# Shaping a helical minibinder against a phosphopantetheine-binding protein

The starting design is an 89-residue minibinder that rests its first and third helices on a phosphopantetheine-binding protein from Actinomycetes. All structures and binding outcomes described here come from computation, not measurement.

Target sequence: MSTENHLRQDSAEEAEGTPWPVEFERLLRRHCRFVAATDPIEPDAPMVALGLDSLATLVMILEIEATFSVAFPDAMLAGEQDSARGLWSLVSRLTAEQRSDPR

Starting design: SYKEIIEELKRVYRLLKERAKDDPALHPVFDRIQQVLDEMERLAERIEQGDDEFAEELDELVAYLTKLLKDIYIYIKRKEAERRRRGNN

The two are predicted to dock like this:
């Protein structure tokens, strides 16, 4: 019996040295234009400093909602996204709230 | 580059179109967006060929579609919230 399946199902595979899973890392790198492929994404850097502009924000929000099956609040588009850590924390909370029932 | 910007706008357009495929009120708006995207591609090609005078028009279309796509996203979110308030009927 492989315990690897349980670990993958109970907690998403994390990107190396980050508080988020690989799927979220790939999504961030598609939209943050100022991050070189070999550089780490600084979890607390403002997303705009990583090269996330208004159009890329919209694309990223849509992709996150589809990928993680979550619904962001309407104010998400009007507000400035904090940091990658903050964004992942929100996605994690929404995922738990929207999946916790019915079990 | 304009090519990259146009491809990103197309990605938003396709994502929104799929998400709102059951809302017929948006079908004419999506048709209009497709027409604008086609025009933007033609303008980008002219700029690539050296006709820089089209850059201002293309910039205006980028701003126009970006705002329109954001408005459509907000509309979709509102419609989804309304469906939740009515319950599951």
């Amino acid at each position: 019996m492989s315990t690897e399946n349980h670990l993958r199902q109970d907690s998403a595979e994390e990107a190396e040295g980050t508080p988020w899973p690989v799927e979220f890392e790939r999504l961030l790198r598609r939209h943050c234009r100022f991050v070189a492929a070999t550089d780490p994404i600084e979890p607390d850097a403002p997303m705009v400093a990583l090269g996330l502009d208004s159009l890329a924000t919209l694309v990223m929000i849509l992709e996150i909602e589809a990928t993680f099956s979550v619904a962001f609040p309407d104010a998400m588009l009007a507000g400035e996204q904090d940091s990658a850590r903050g964004l992942w924390s929100l996605v994690s909370r929404l995922t738990a709230e929207q999946r916790s029932d019915p079990r | 580059s304009y090519k990259e910007i146009i491809e990103e706008l197309k990605r938003v357009y396709r994502l929104l179109k799929e998400r709102a495929k059951d809302d017929p009120a948006l079908h004419p708006v999506f048709d209009r967006i497709q027409q604008v995207l086609d025009e933007m591609e033609r303008l980008a090609e002219r700029i690539e060929q050296g006709d820089d005078e089209f850059a201002e028009e293309l910039d205006e279309l980028v701003a126009y579609l970006t705002k329109l796509l954001k408005d459509i996203y907000i509309y979709i979110k509102r419609k989804e919230a309304e469906r939740r308030r009515r319950g599951n009927n």

The binder covers a hydrophobic, largely helical patch of the target. From helix 1, E8 and L9 meet target L55, V12 meets target L58 and V59, and L15 and L16 meet target L62. From helix 3, Y73 spans target L58, I61, L62, E65 and L77, while K70 hydrogen-bonds to target S54. Binder R11 forms a salt bridge with target E63, and binder R19 and K77 do so with target E65.

Each variant is compared with its parent, the best design up to that point. Substitutions always refer to the binder.

## Variant 1

E8→Y + L9→I + L16→Y underperforms in silico. The original helix 1 residues lie against target L55 and L62, but the variant finds no reliable binding mode. The tyrosines may be too bulky, though no single substitution can be blamed.

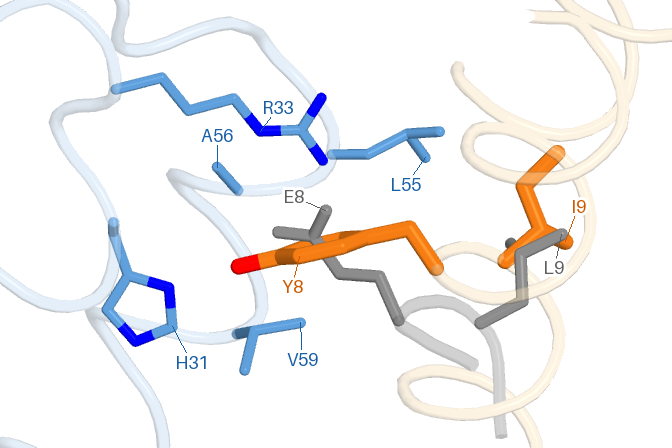
E8→Y and L9→I near target L55, A56 and V59, with old side chains gray, new ones orange and target residues blue. The close-ups each come from a single predicted structure, whose polar contacts are dashed; the text counts only contacts that most of the models share.

## Variant 2

I5→V + E8→L + L16→W is predicted to bind more weakly. Binder I5 only grazes target L55, whereas E8 and L16 sit firmly on target L55 and L62. No convincing complex emerges, so adding hydrophobic bulk is apparently not enough.

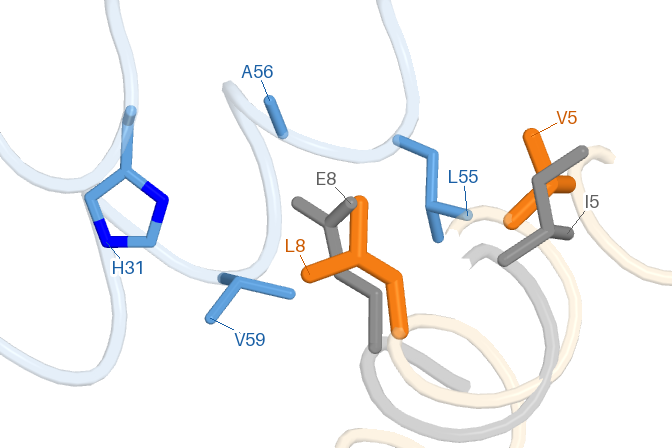
E8→L and I5→V near target H31, L55 and V59.

## Variant 3

R11→Q + L69→I + Y73→F is predicted to be tolerated, with little net change. Binder Q11 gives up the salt bridge to target E63 but also removes a positive charge near target R30. Binder F73 keeps the hydrophobic packing without the hydrogen bond to target E65, and I69 remains marginal. Gains and losses may cancel, and the starting design stays the parent.

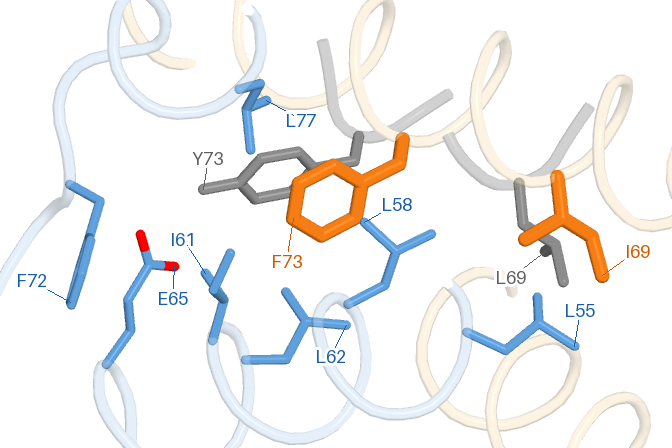
Y73→F and L69→I with target L58, I61, L62, E65 and L77.

## Variant 4

E8→L + L9→W + R11→E comes out behind in the prediction, with no dependable placement. Tryptophan may crowd target L55, and glutamate puts a negative charge where binder R11 paired with the acidic target E63.

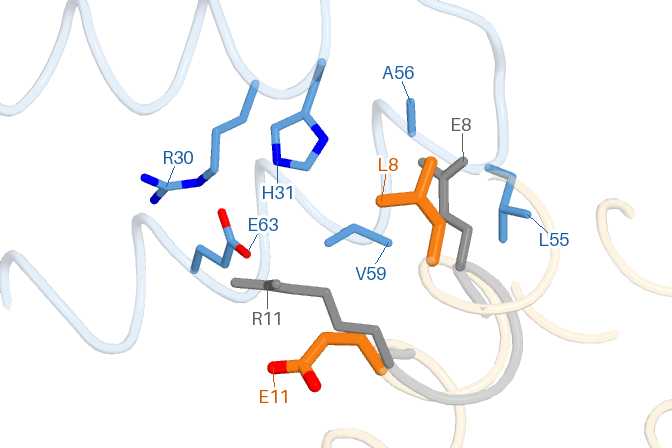
E8→L and R11→E near target R30, L55, V59 and E63.

## Variant 5

E8→A + I74→F outperforms the parent in silico by a wide margin. Binder A8 still touches target L55, without holding a carboxylate against a nonpolar side chain. On helix 3, F74 keeps the contact with target L77 and extends to target D74. Either change could supply the gain, and both pass into the new parent.

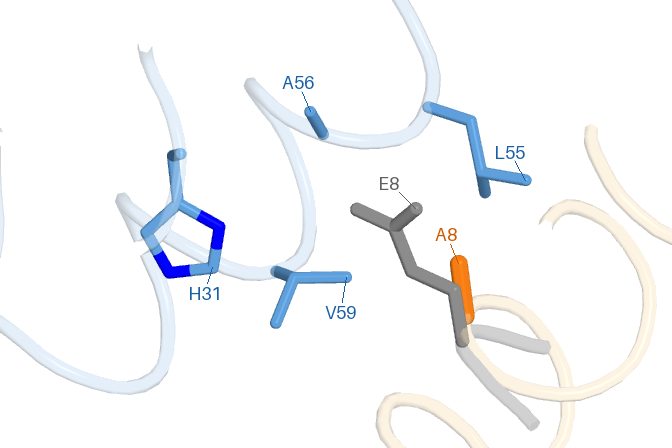
E8→A beside target H31, L55, A56 and V59.

## Variant 6

I47→V + K70→I is expected to hurt. Position 47, on helix 2, has no lasting contact with the target, and position 70 only brushes target L58 as either lysine or isoleucine. The contacts do not explain the loss.

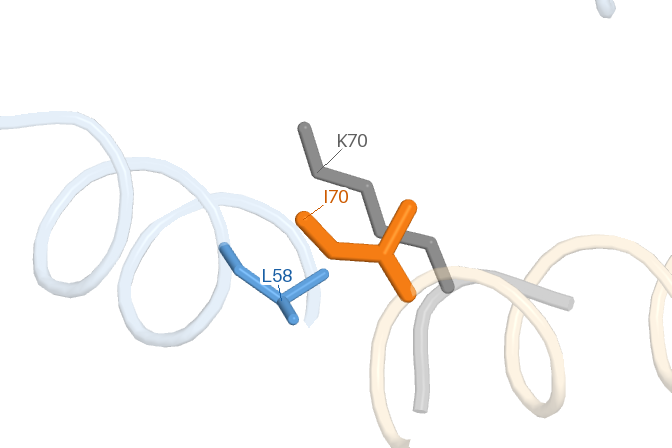
K70→I near target L58.

## Variant 7

R11→Y + L69→F + K70→R is predicted to be severely damaging, and no clear binding mode remains. Tyrosine cannot reproduce the salt bridge from binder R11 to target E63. The two helix 3 positions have little or no target contact in the parent, but their larger side chains may also interfere.

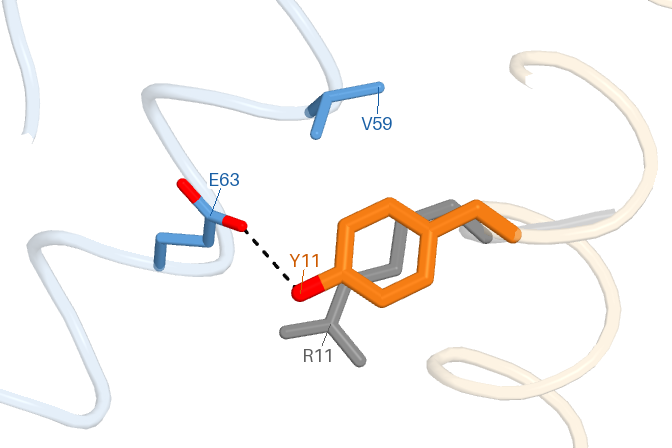
R11→Y near target V59 and E63.

## Variant 8

L69→I + Y73→K + F74→D falls far behind in the prediction and cannot be placed reliably. Charges replace the two binder rings that cover target L62 and L77, and the new aspartate would face target D74. Lost packing and charge repulsion are plausible causes.

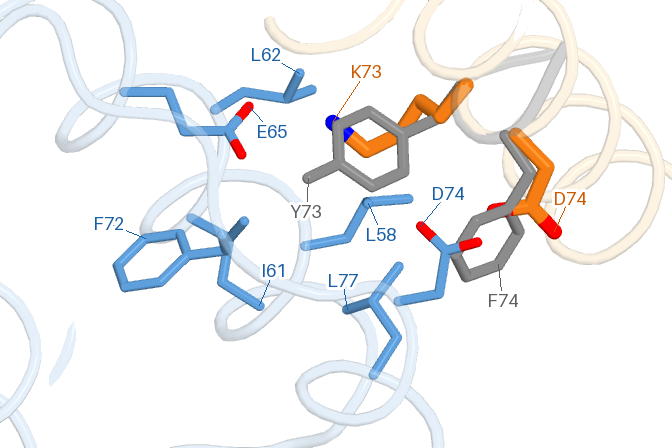
Y73→K and F74→D, laid onto the parent's pose, with target L62, E65, D74 and L77.

## Variant 9

I5→Y + A8→P + R19→Q is predicted to bind much more weakly, with no trustworthy pose. Proline probably distorts helix 1 where it meets target L55, while glutamine forfeits the salt bridge to target E65.

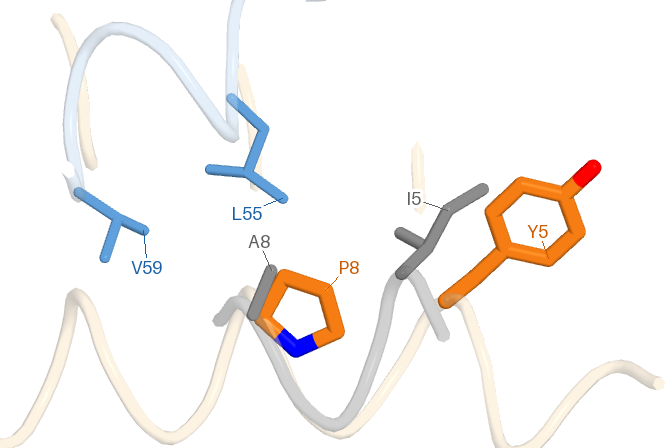
A8→P and I5→Y near target L55 and V59.

## Variant 10

I5→R + A8→G + L16→N underperforms badly in silico, and its position on the target is uncertain. Arginine brings charge near target L55, glycine tends to loosen a helix, and asparagine is a poor partner for target L62. Any of these could contribute.

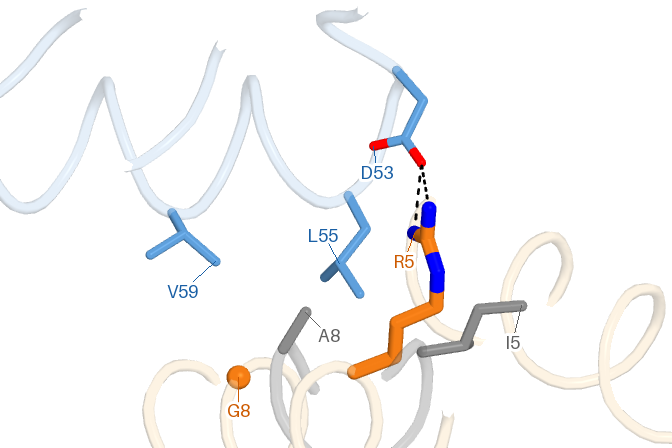
A8→G and I5→R near target D53, L55 and V59.

## Variant 11

I6→V + R78→A leaves predicted binding about the same. Neither position engages the target steadily, before or after. A peripheral salt bridge between binder E4 and target R33 disappears at no evident cost. The parent is retained.

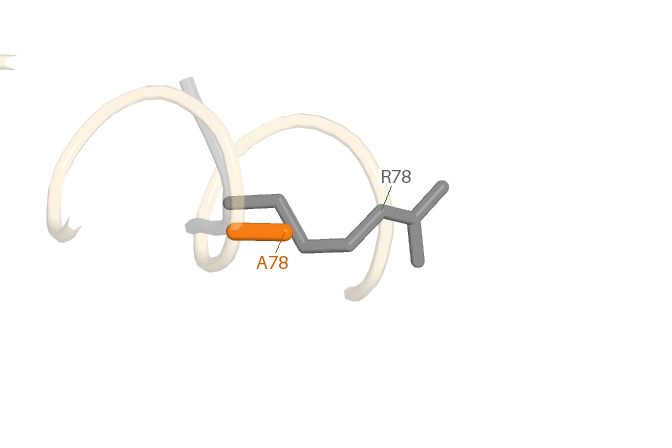
R78→A, with no target residue close enough to be drawn.

## Variant 12

R11→H + L15→V + K77→Y is predicted to be damaging. Binder H11 loses the salt bridge to target E63, and although V15 still meets target L62, binder L16 no longer does. Binder Y77 lies along the target loop from F72 to D74, but sacrifices the salt bridge to target E65 and the hydrogen bond to the target F72 backbone. The new packing seems not to repay these losses.

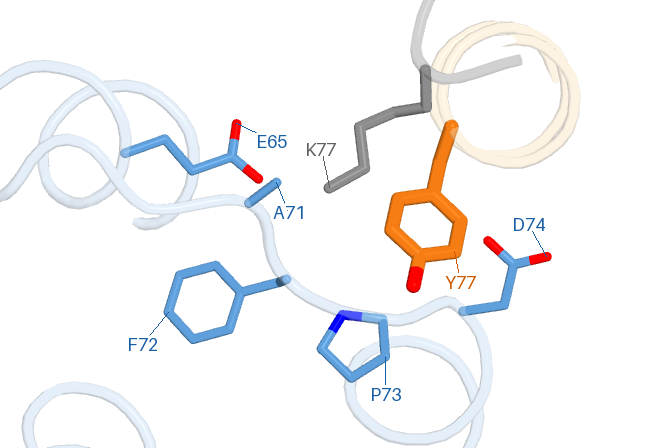
K77→Y with target E65, F72, P73 and D74.

## Variant 13

I5→L + L16→F + R19→K is expected to hurt greatly. Despite the conservative chemistry, no credible complex forms. An aromatic residue at position 16 again accompanies a loss, hinting at limited room beside target L62, and lysine may reach target E65 less well than arginine.

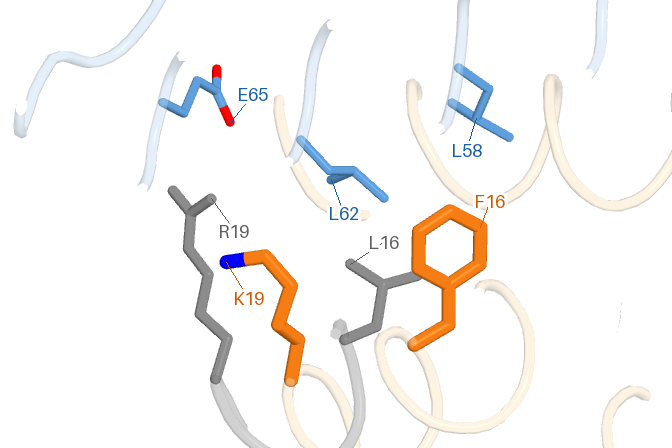
L16→F and R19→K near target L58, L62 and E65.

## Variant 14

R11→Y + K70→I comes out far behind in the prediction. Binder Y11 rests on target V59 without the salt bridge to target E63, while I70 now presses against target L58. Variant 6 shares K70→I and loses less, which casts suspicion on the tyrosine. Since variant 3 tolerates losing the same bridge, the ring itself may fit poorly.

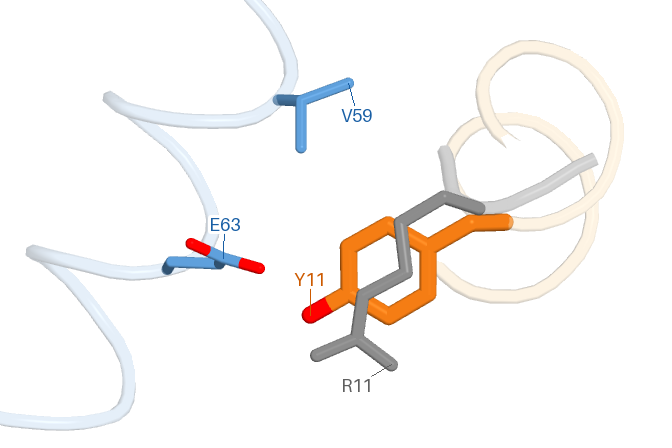
R11→Y with target V59 and E63.

## Variant 15

I5→M + A8→I + L15→E is predicted to bind far more weakly and lacks a well-defined pose. Isoleucine adds branched bulk against target L55. Glutamate replaces a hydrophobic partner of target L62 and would lie near target E63, a likely mismatch with both.

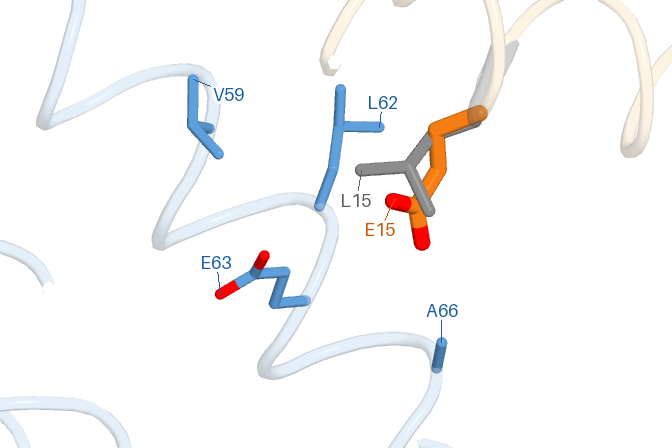
L15→E, laid onto the parent's pose, with target V59, L62, E63 and A66.

## Variant 16

V12→A + L15→M + V36→R is predicted to be advantageous. Binder A12 touches target L58, V59 and L62 more lightly than valine does, while the flexible M15 covers target L62 and reaches target E63. Binder R36, on helix 2, makes no steady target contact. Binder T66 and Y73 gain packing on target L55 and I61, respectively, perhaps because the smaller alanine lets the helices settle. This variant becomes the parent.

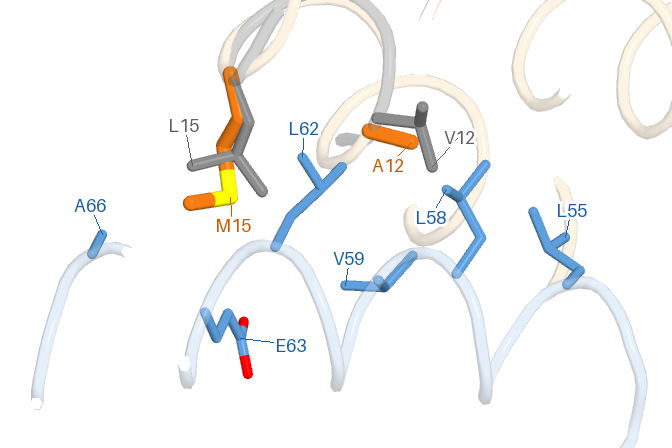
V12→A and L15→M with target L58, V59, L62 and E63.

## Variant 17

E41→S + I76→V + K79→F comes out ahead in the prediction. None of these positions, on helices 2 and 3, holds a target contact in either design, so the contacts leave the gain unexplained. All three substitutions are carried forward.

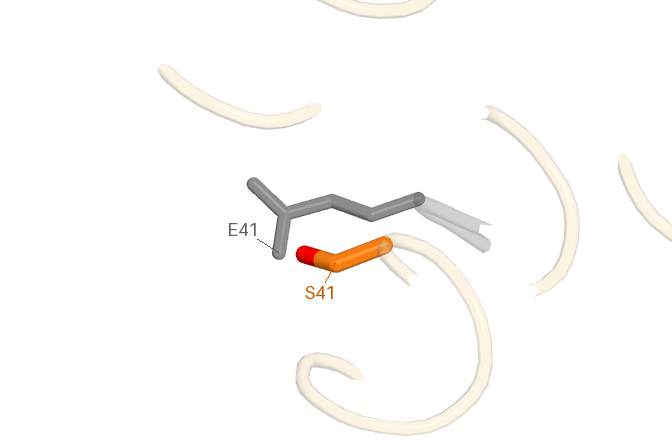
E41→S, with no target residue near enough to be shown.

## Variant 18

A12→R + L16→G + Y73→S underperforms drastically in silico, with no reliable pose. Arginine introduces a long, charged side chain against target L58, while glycine and serine strip away much of the cover over target L62. The hydrophobic center of the interface is probably disrupted.

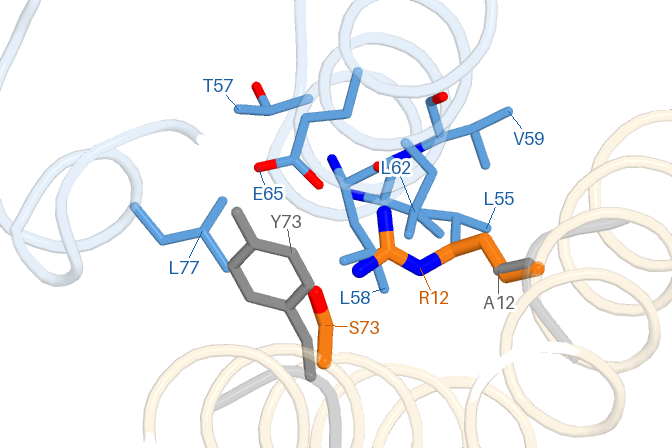
Y73→S and A12→R, laid onto the parent's pose, with target L58, V59, L62, E65 and L77.

## The resulting design

Variant 17 is the best overall, with a confidently modelled interface, and it is predicted to bind far more tightly than the starting design. It carries E8→A + V12→A + L15→M + V36→R + E41→S + I74→F + I76→V + K79→F.

Final design: SYKEIIEALKRAYRMLKERAKDDPALHPVFDRIQQRLDEMSRLAERIEQGDDEFAEELDELVAYLTKLLKDIYFYVKRFEAERRRRGNN

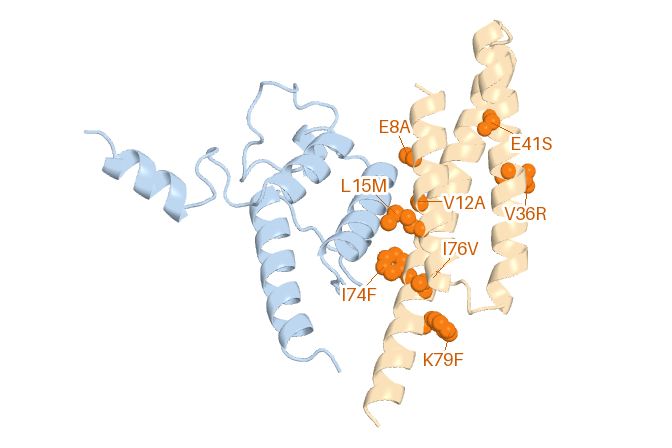
The final complex, with the target pale blue, the binder pale orange and side chains that differ from the start as orange spheres.

## What this target wants from a binder

The predictions favor close nonpolar cover over target L55, L58, L62 and L77, although substitutions tested in groups leave individual preferences tentative. On binder helix 1, this means small residues at 8 and 12, leucine at 9 and 16, and methionine at 15. On helix 3, it means aromatic rings at 73 and 74, with T66 adding contact to target L55.

Around that center, the favored design places positive charges toward the target's acidic edge. Binder R11 pairs with target E63, although glutamine is tolerated there in one combination, and binder R19 and K77 pair with target E65. Binder K70 and K77 also hydrogen-bond to target S54 and the target F72 backbone, respectively.

The predictions argue against bulky residues at binder position 8, rings at 11 and 16, and proline or glycine in the contacting stretch of helix 1. They also disfavor charges in the hydrophobic center and acidic side chains facing target E63 or D74.